# Mutations in a minibinder against a HEAT repeat protein

The target is a HEAT repeat protein from Actinomycetes, or possibly one domain of it. The site is a mostly helical surface near the C-terminus of this sequence, with both nonpolar and charged side chains.

Target sequence: MDRQQLRDALTQSDSSVRLKAVLAAGTHPDDAALDVLVAQCSHEPDFYVRDMLTWAITRLPRDITIPAVRAELASPIPQARSQALHTLSKIRVSEAWPWIFPHMLRDDDDEVVRVAWRLAVAIVPEGAEPELADVLVSQFDRGNMEVKTSLARALASLAA

Starting binder: MSKIERIKLILEMYRKYIEELEEFLKKDPDDERALAALAEVKALYDKTMRILEVAEEEEAEEEESQ

This is the structural model for those sequences.
Amino acid sequence: MDRQQLRDALTQSDSSVRLKAVLAAGTHPDDAALDVLVAQCSHEPDFYVRDMLTWAITRLPRDITIPAVRAELASPIPQARSQALHTLSKIRVSEAWPWIFPHMLRDDDDEVVRVAWRLAVAIVPEGAEPELADVLVSQFDRGNMEVKTSLARALASLAA
Amino acid sequence: MSKIERIKLILEMYRKYIEELEEFLKKDPDDERALAALAEVKALYDKTMRILEVAEEEEAEEEESQ
């Protein structure tokens, strides 16, 4: 499946068609598809297709994926930011610490901030744990039950 | 903030969240999501309490050896 075929398939209303296209793109990685995969992350409504998009992106070389995904952290679209954080978490980009700390840990979007907390505890540099704890504690009074439980998990990981 | 102080702050936050969940469950005692959240946060609290106990024992042992 070439880049244009992938782009066309991703316009289809049927999520099964989109899922199969992304699966094919990840199975036969093509560097030229990166921009199409990243762009789709911002507006893809189906959770399973979004998860497949992340996987397909991770099949491409890190020297092109990391800069493209990093750029999405600044997107005005919340889903673009949360998907970028999710991708950075999957490939364990430890150099992402200064890209997310502290601003993204206070992101206004609940899904963005939940993913950012999970990434932050995974990559926190030695000695930065007190500063991370201060930021996480400041977020206690926000969000619903799901968000508060995510925060509780992040704090437990930091305590260990 | 010291490690022990940080752990105590985390425990205080868990306590507050547990209280919120318990108050919610008084009004809606069969809410499955709140029940699951309460069970999870209580388990996190217990685990974090054990971490605190170990940290306090280590500090006491260091003071005795000096």
């Amino acid at each position: 499946m070439d880049r244009q075929q992938l782009r066309d398939a991703l316009t289809q209303s049927d999520s099964s068609v989109r899922l199969k296209a992304v699966l094919a793109a990840g199975t036969h990685p093509d560097d030229a598809a990166l921009d199409v995969l990243v762009a789709q992350c911002s507006h893809e409504p189906d959770f399973y297709v979004r998860d497949m998009l992340t996987w397909a992106i991770t099949r491409l070389p890190r020297d092109i994926t990391i800069p493209a995904v990093r750029a999405e952290l600044a997107s005005p679209i919340p889903q673009a930011r949360s998907q970028a954080l999710h991708t950075l978490s999957k490939i364990r980009v430890s150099e992402a610490w200064p890209w997310i700390f502290p601003h993204m840990l206070r992101d206004d979007d609940d899904e963005v901030v939940r993913v950012a907390w999970r990434l932050a505890v995974a990559i926190v540099p030695e000695g930065a744990e007190p500063e991370l704890a201060d930021v996480l504690v400041s977020q206690f009074d926000r969000g619903n039950m799901e968000v508060k439980t995510s925060l509780a998990r992040a704090l437990a990981s930091l305590a260990a | 903030m010291s490690k022990i102080e940080r752990i105590k702050l985390i425990l205080e936050m868990y306590r507050k969240y547990i209280e919120e969940l318990e108050e919610f469950l008084k009004k809606d005692p069969d809410d499955e999501r709140a029940l699951a959240a309460l069970a999870e946060v209580k388990a996190l609290y217990d685990k974090t309490m054990r971490i605190l106990e170990v940290a306090e024992e280590e500090e006491a042992e260091e003071e005795e050896s000096q």

The binder has 66 residues and meets the target with two helices. Every residue numbered above 100 belongs to the target. All structures and binding outcomes here are computational predictions, and none comes from an assay. Each variant is made from and compared with the template, the best design so far.

## Arg33 to Phe

Given Arg33 to Phe, the variant is expected to roughly equal the template in binding. Arg33, in helix 2, only grazes target Met145, while Phe rests against Met145 and Glu146. Binder Phe24 gains contact with Met145 as Ala37 loses it, so the changes may offset each other. Arg33 stays.

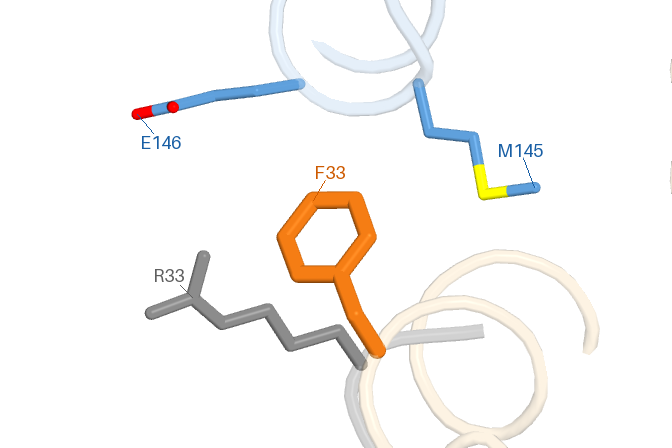
Arg33 to Phe, with the old side chain gray, the new one orange, and target Met145 and Glu146 blue. These views use one predicted model apiece and draw its polar contacts as dashes; the description keeps to bonds found in a majority of the models.

## Leu9 to Met and Glu20 to Pro

Helix 1 receives two mutations, Leu9 to Met and Glu20 to Pro, and predicted binding declines. Met9 keeps the contact with target Val137, and Pro20 gives up only a faint touch on Lys148. However, binder Tyr17 trades its hydrogen bonds to Thr149 and the Met145 backbone for one to the Phe140 backbone. Proline may distort the helix, though its effect is not isolated. Neither mutation is kept.

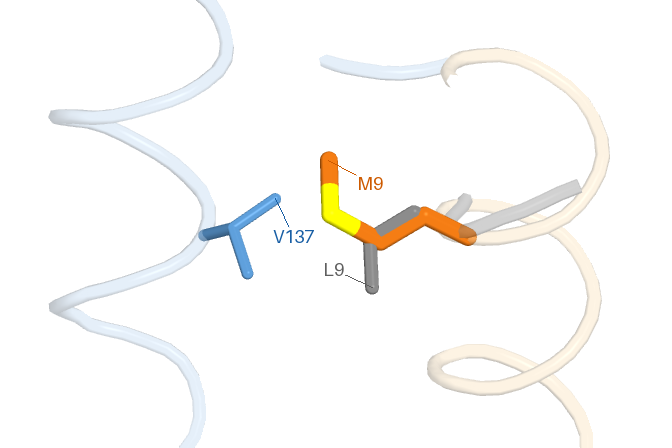
Leu9 to Met beside target Val137.

## Glu20 to Phe and Glu40 to Asp

For Glu20 to Phe with Glu40 to Asp, the prediction is a large loss of affinity. Phe20 finds no lasting partner. In helix 2, Glu40 both lies against target Arg153 and forms a salt bridge with it, whereas Asp retains only the bridge. Binder Lys16 and Ala37 also lose their contacts. Both mutations are dropped.

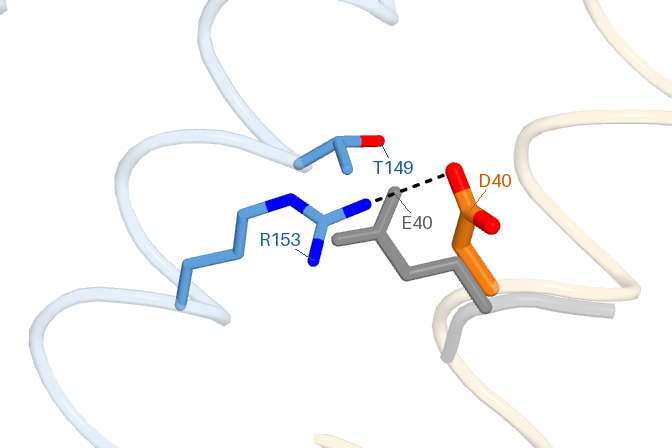
Glu40 to Asp near target Thr149 and Arg153.

## Glu40 to Asp alone

With Glu40 to Asp alone, computed binding comes out much weaker than the template's. Again the salt bridge to Arg153 survives without the packing. Asp is one methylene shorter, so reach appears to matter even when charge is preserved. This mutation could by itself account for the previous loss. Glu40 stays.

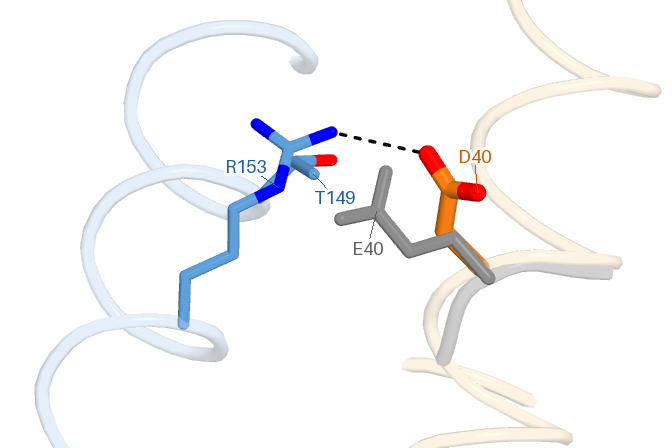
Glu40 to Asp with target Thr149 and Arg153.

## Lys16 to Ile and Ile51 to Asp

Given Lys16 to Ile and Ile51 to Asp, the variant is expected to fall far short of the template. Originally Lys16 lies on target Phe140, and Ile51, late in helix 2, on Ala159 and Ala160. The variant cannot be placed reliably on the target, so its contacts are unknown. A carboxylate would plausibly suit those alanines poorly, but either mutation could be responsible. Neither is kept.

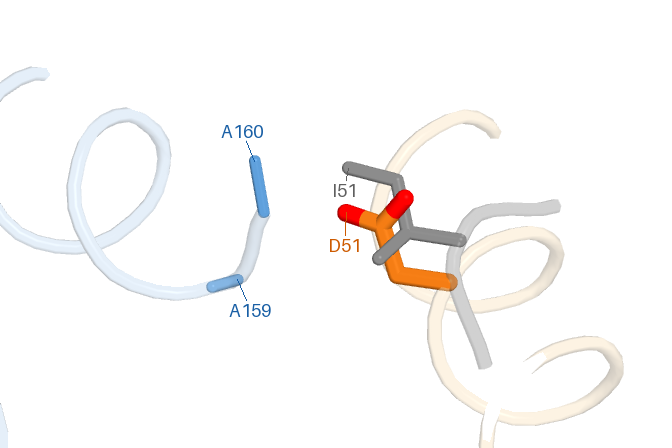
Ile51 to Asp with target Ala159 and Ala160.

## Met13 to Phe and Glu20 to Gln

Two mutations are made in helix 1, Met13 to Phe and Glu20 to Gln, and predicted binding improves. Met13 touches target Val137, Phe140 and Leu155; Phe13 sits among Phe140, Leu151, Ala152 and Leu155. Gln20, like Glu, only brushes Lys148. The broad, rigid ring may fill this hydrophobic patch better, although removing the charge at position 20 could also contribute. This variant becomes the template.

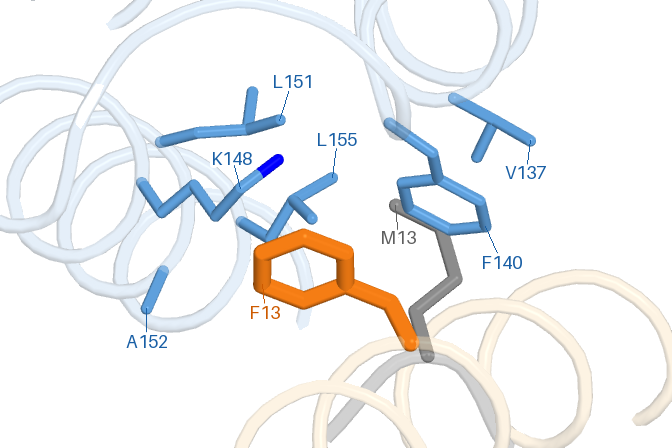
Met13 to Phe among target Val137, Phe140, Leu151, Ala152 and Leu155.

## Ile51 to Pro

For Ile51 to Pro, the predicted outcome is a loss of affinity. Ile rests on target Ala159, which Pro hardly reaches. Proline also lacks the amide hydrogen needed for helical hydrogen bonding and may unsettle helix 2. Ile51 stays.

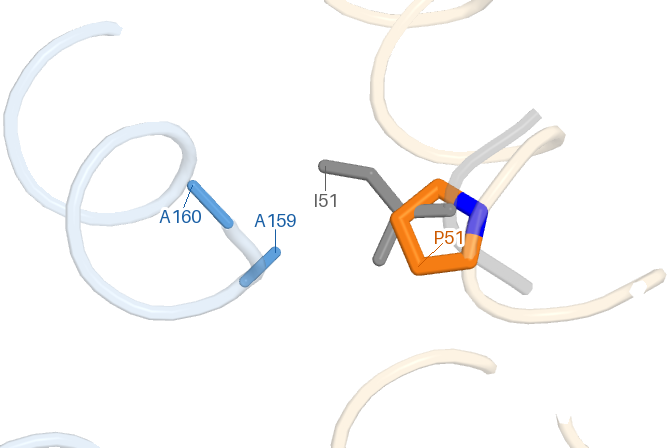
Ile51 to Pro near target Ala159 and Ala160.

## Tyr14 to Phe

With Tyr14 to Phe, modelled binding comes out stronger than the template's. This helix 1 tyrosine touches target Ala152 and hydrogen-bonds to the backbone of Ala152 and Ala156. Phe forfeits those bonds but nestles against Ala152, Leu155 and Ala156, and binder Phe24 gains contact with Met145. Burying a hydroxyl on this nonpolar surface may cost more than its hydrogen bonds repay. Phe14 joins the template.

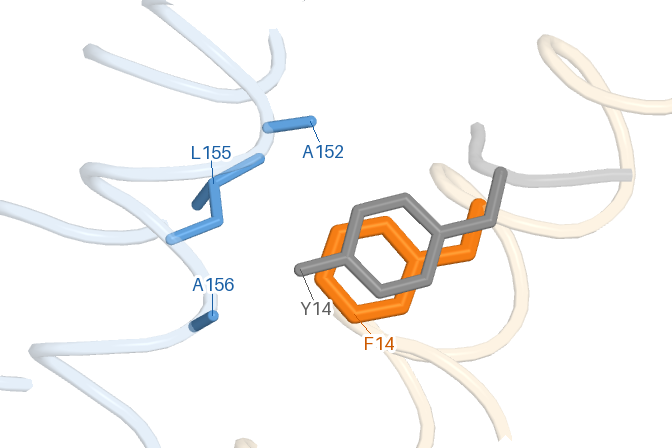
Tyr14 to Phe against target Ala152, Leu155 and Ala156.

## Arg6 to Leu

Given Arg6 to Leu, the variant is expected to bind about as well as the template. Early in helix 1, Arg6 lies along target Glu129 and Ala133, whereas Leu only skims these and Pro130. Binder Ile51 also loses Ala159. These contacts at the ends of the interface seem to tolerate some loosening. Arg6 stays.

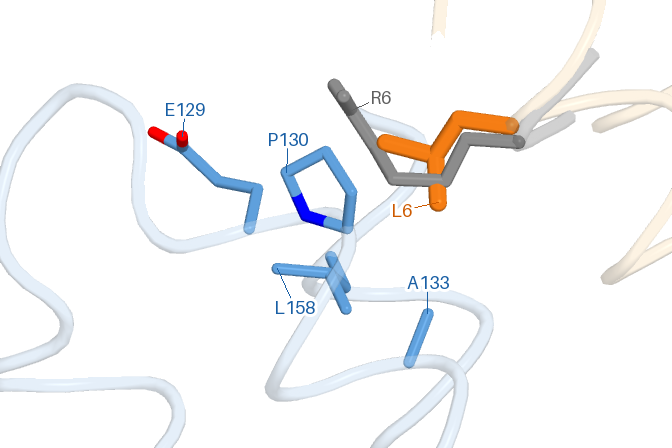
Arg6 to Leu near target Glu129, Pro130, Ala133 and Leu158.

## Lys16 to Gln and Leu44 to Pro

The binder receives Lys16 to Gln and Leu44 to Pro, and predicted binding declines sharply. Gln16 still meets target Phe140. Leu44 covers Ala152, Arg153 and Ala156, but Pro merely grazes Ala156, and binder Leu9, Phe13 and Phe14 each lose a contact. Lost packing and a disturbed helix 2 are plausible causes, though the mutations are not separated. Both are dropped.

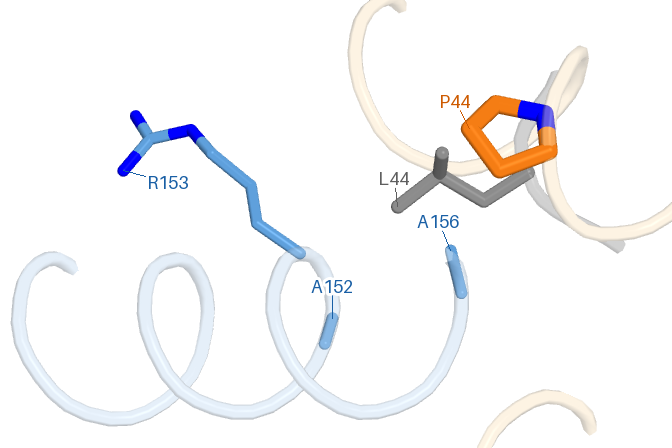
Leu44 to Pro facing target Ala152, Arg153 and Ala156.

## Leu52 to His

For Leu52 to His, the prediction is essentially no change in affinity. Neither side chain makes lasting contact with the target from this helix 2 position, which probably explains the tolerance. The template is unchanged.

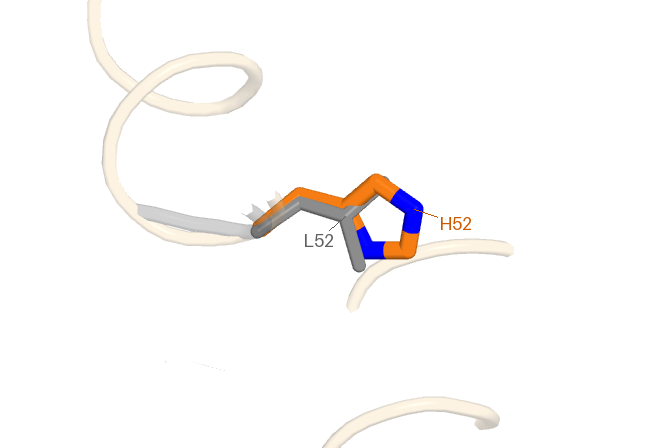
Leu52 to His, with no target residue close enough to show.

## Ala34 to Gly

With Ala34 to Gly, computed binding is about equal to the template's. Removing the methyl group from helix 2 leaves only a light touch on target Met145, and binder Tyr17 loses contact with Phe140. Neither contact appears essential. Ala34 stays.

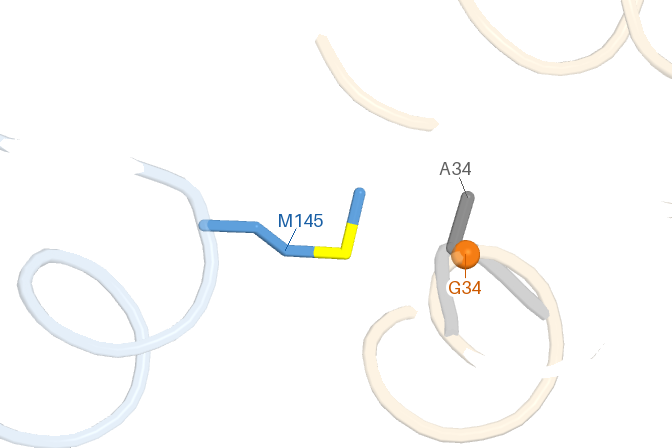
Ala34 to Gly beside target Met145.

## Leu9 to Asp

Given Leu9 to Asp, the variant is expected to fall short of the template. Leu9 lies against target Ala133 and Val137, while Asp holds no steady contact. A short, charged side chain probably prefers water to this nonpolar patch, and nearby target Asp134 may repel it. Leu9 stays.

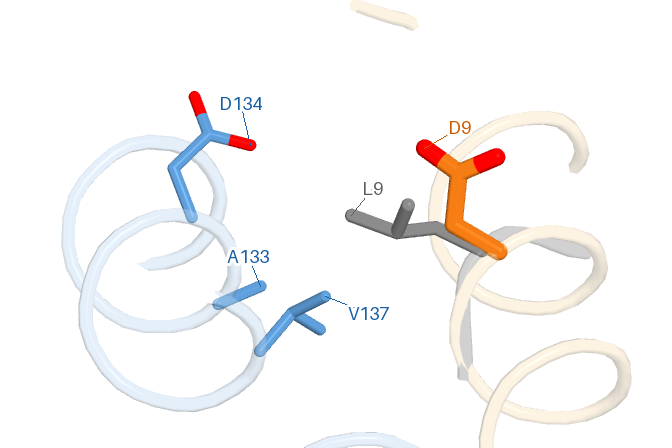
Leu9 to Asp near target Ala133, Asp134 and Val137.

## Phe24 to Leu and Ala37 to Arg

Each helix takes one mutation, Phe24 to Leu and Ala37 to Arg, and predicted binding is about unchanged. Leu24 largely withdraws from target Met145. Arg37 keeps alanine's contact with Met145, reaches Thr149 and forms a salt bridge with Glu146, as binder Arg33 now does too. Its closeness to positive Arg153, along with the lost ring, may cancel these gains. Neither mutation is kept.

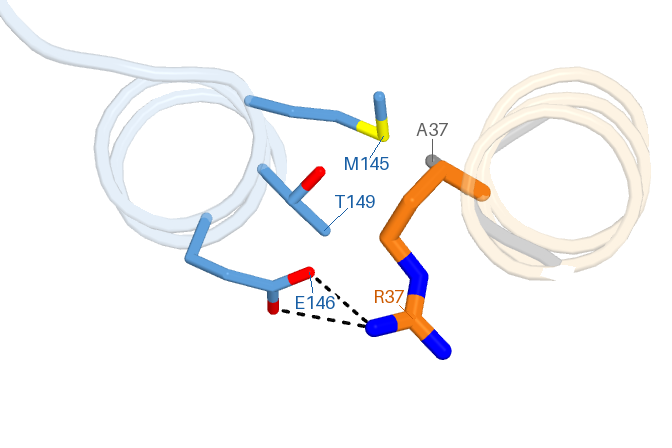
Ala37 to Arg with target Met145, Glu146 and Thr149.

## Lys16 to Trp and Glu40 to Gln

For Lys16 to Trp with Glu40 to Gln, the predicted outcome is a loss of affinity. Position 16 shifts from target Phe140 to Lys148, and neutral Gln40 replaces the Arg153 salt bridge with a hydrogen bond. Binder Leu9, Ile10 and Phe13 each lose a contact. The missing charge, the bulky indole or both may be responsible. The template stands.

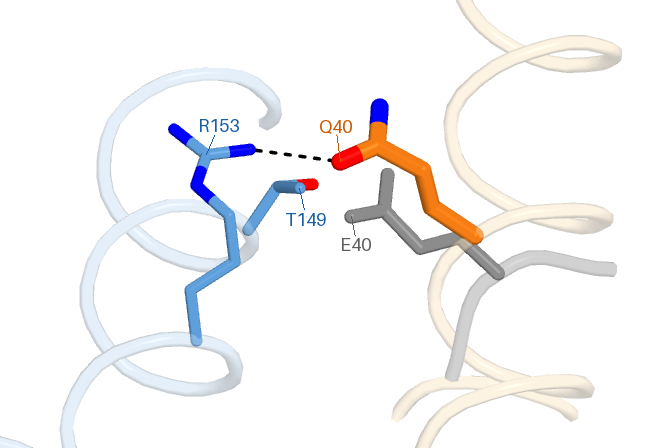
Glu40 to Gln near target Thr149 and Arg153.

## Tyr17 to Gln

With Tyr17 to Gln, modelled binding comes out far weaker than the template's. From helix 1, Tyr17 contacts target Phe140, Lys148 and Thr149, and hydrogen-bonds to Thr149 and the Met145 backbone. Gln keeps only the Lys148 contact and the Thr149 bond, and binder Arg6 and Leu9 lose contacts too. A polar group without the ring seems insufficient to seat the helix. Tyr17 stays.

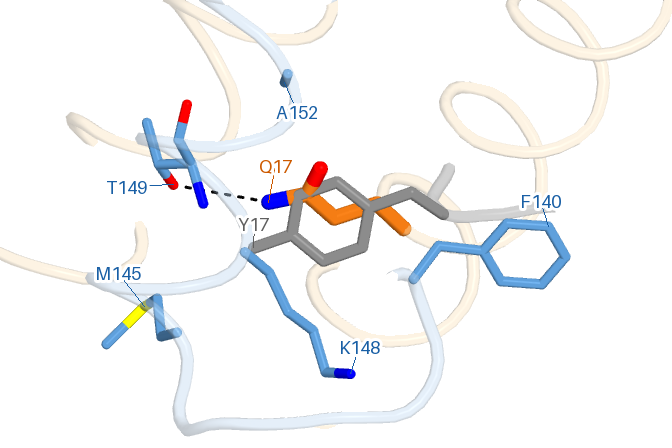
Tyr17 to Gln among target Phe140, Met145, Lys148 and Thr149.

## Lys16 to Arg

Given Lys16 to Arg, the variant is expected to roughly match the template. Both side chains are long and positive, and both lie on target Phe140, so they appear interchangeable here. Lys16 stays.

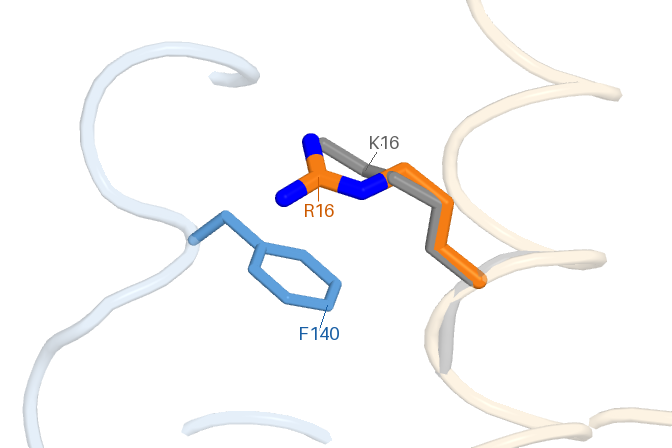
Lys16 to Arg beside target Phe140.

## Gln20 to Ser

The binder receives Gln20 to Ser, and predicted binding stays about the same. Gln20 rests on target Phe140 in this template, while the shorter Ser scarcely reaches it, suggesting that the contact adds little. Gln20 stays.

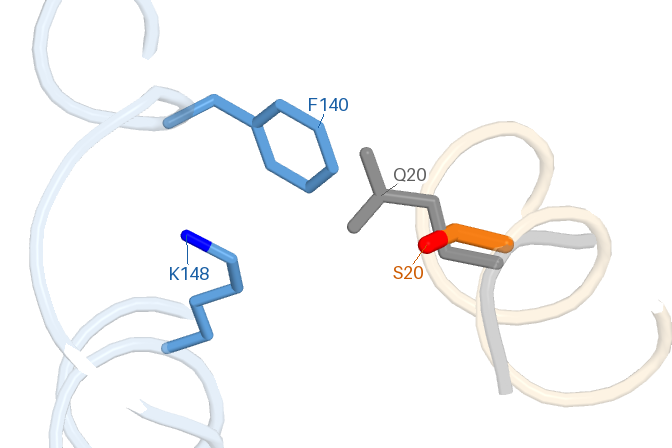
Gln20 to Ser near target Phe140 and Lys148.

## The final design and what the target favors

The best design carries Met13 to Phe, Tyr14 to Phe and Glu20 to Gln. It is predicted to bind far better than the starting binder, with a confidently modelled interface.

Final binder: MSKIERIKLILEFFRKYIEQLEEFLKKDPDDERALAALAEVKALYDKTMRILEVAEEEEAEEEESQ

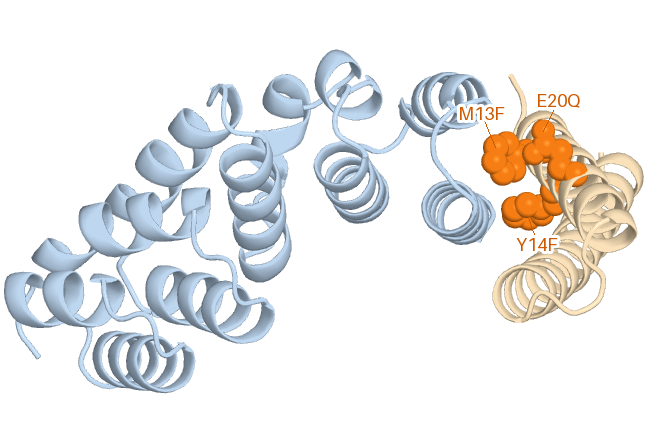
The final complex, with the target pale blue, the binder pale orange and the mutated side chains as orange spheres.

The predictions favor a hydrophobic face on binder helix 1. Phe14 suits target Ala152, Leu155 and Ala156 better than Tyr does, and Phe13, introduced together with Gln20, fills the patch around Phe140 and Leu151. Leu9 and the unvaried Ile10 extend this face. Position 17 favors Tyr over Gln, apparently for its combination of ring packing and hydrogen bonds.

On helix 2, they favor Glu40, with the length and charge to engage target Arg153, and nonpolar side chains such as Leu44 and Ile51. Binder positions 6, 24, 33, 34, 37 and 52 tolerate the mutations tried, as do 16 with Arg and 20 with Ser, and added contacts around target Glu146 bring no net predicted gain. The predictions argue against shortening Glu40, removing the Tyr17 ring, pointing Asp at nonpolar patches and placing proline within either helix.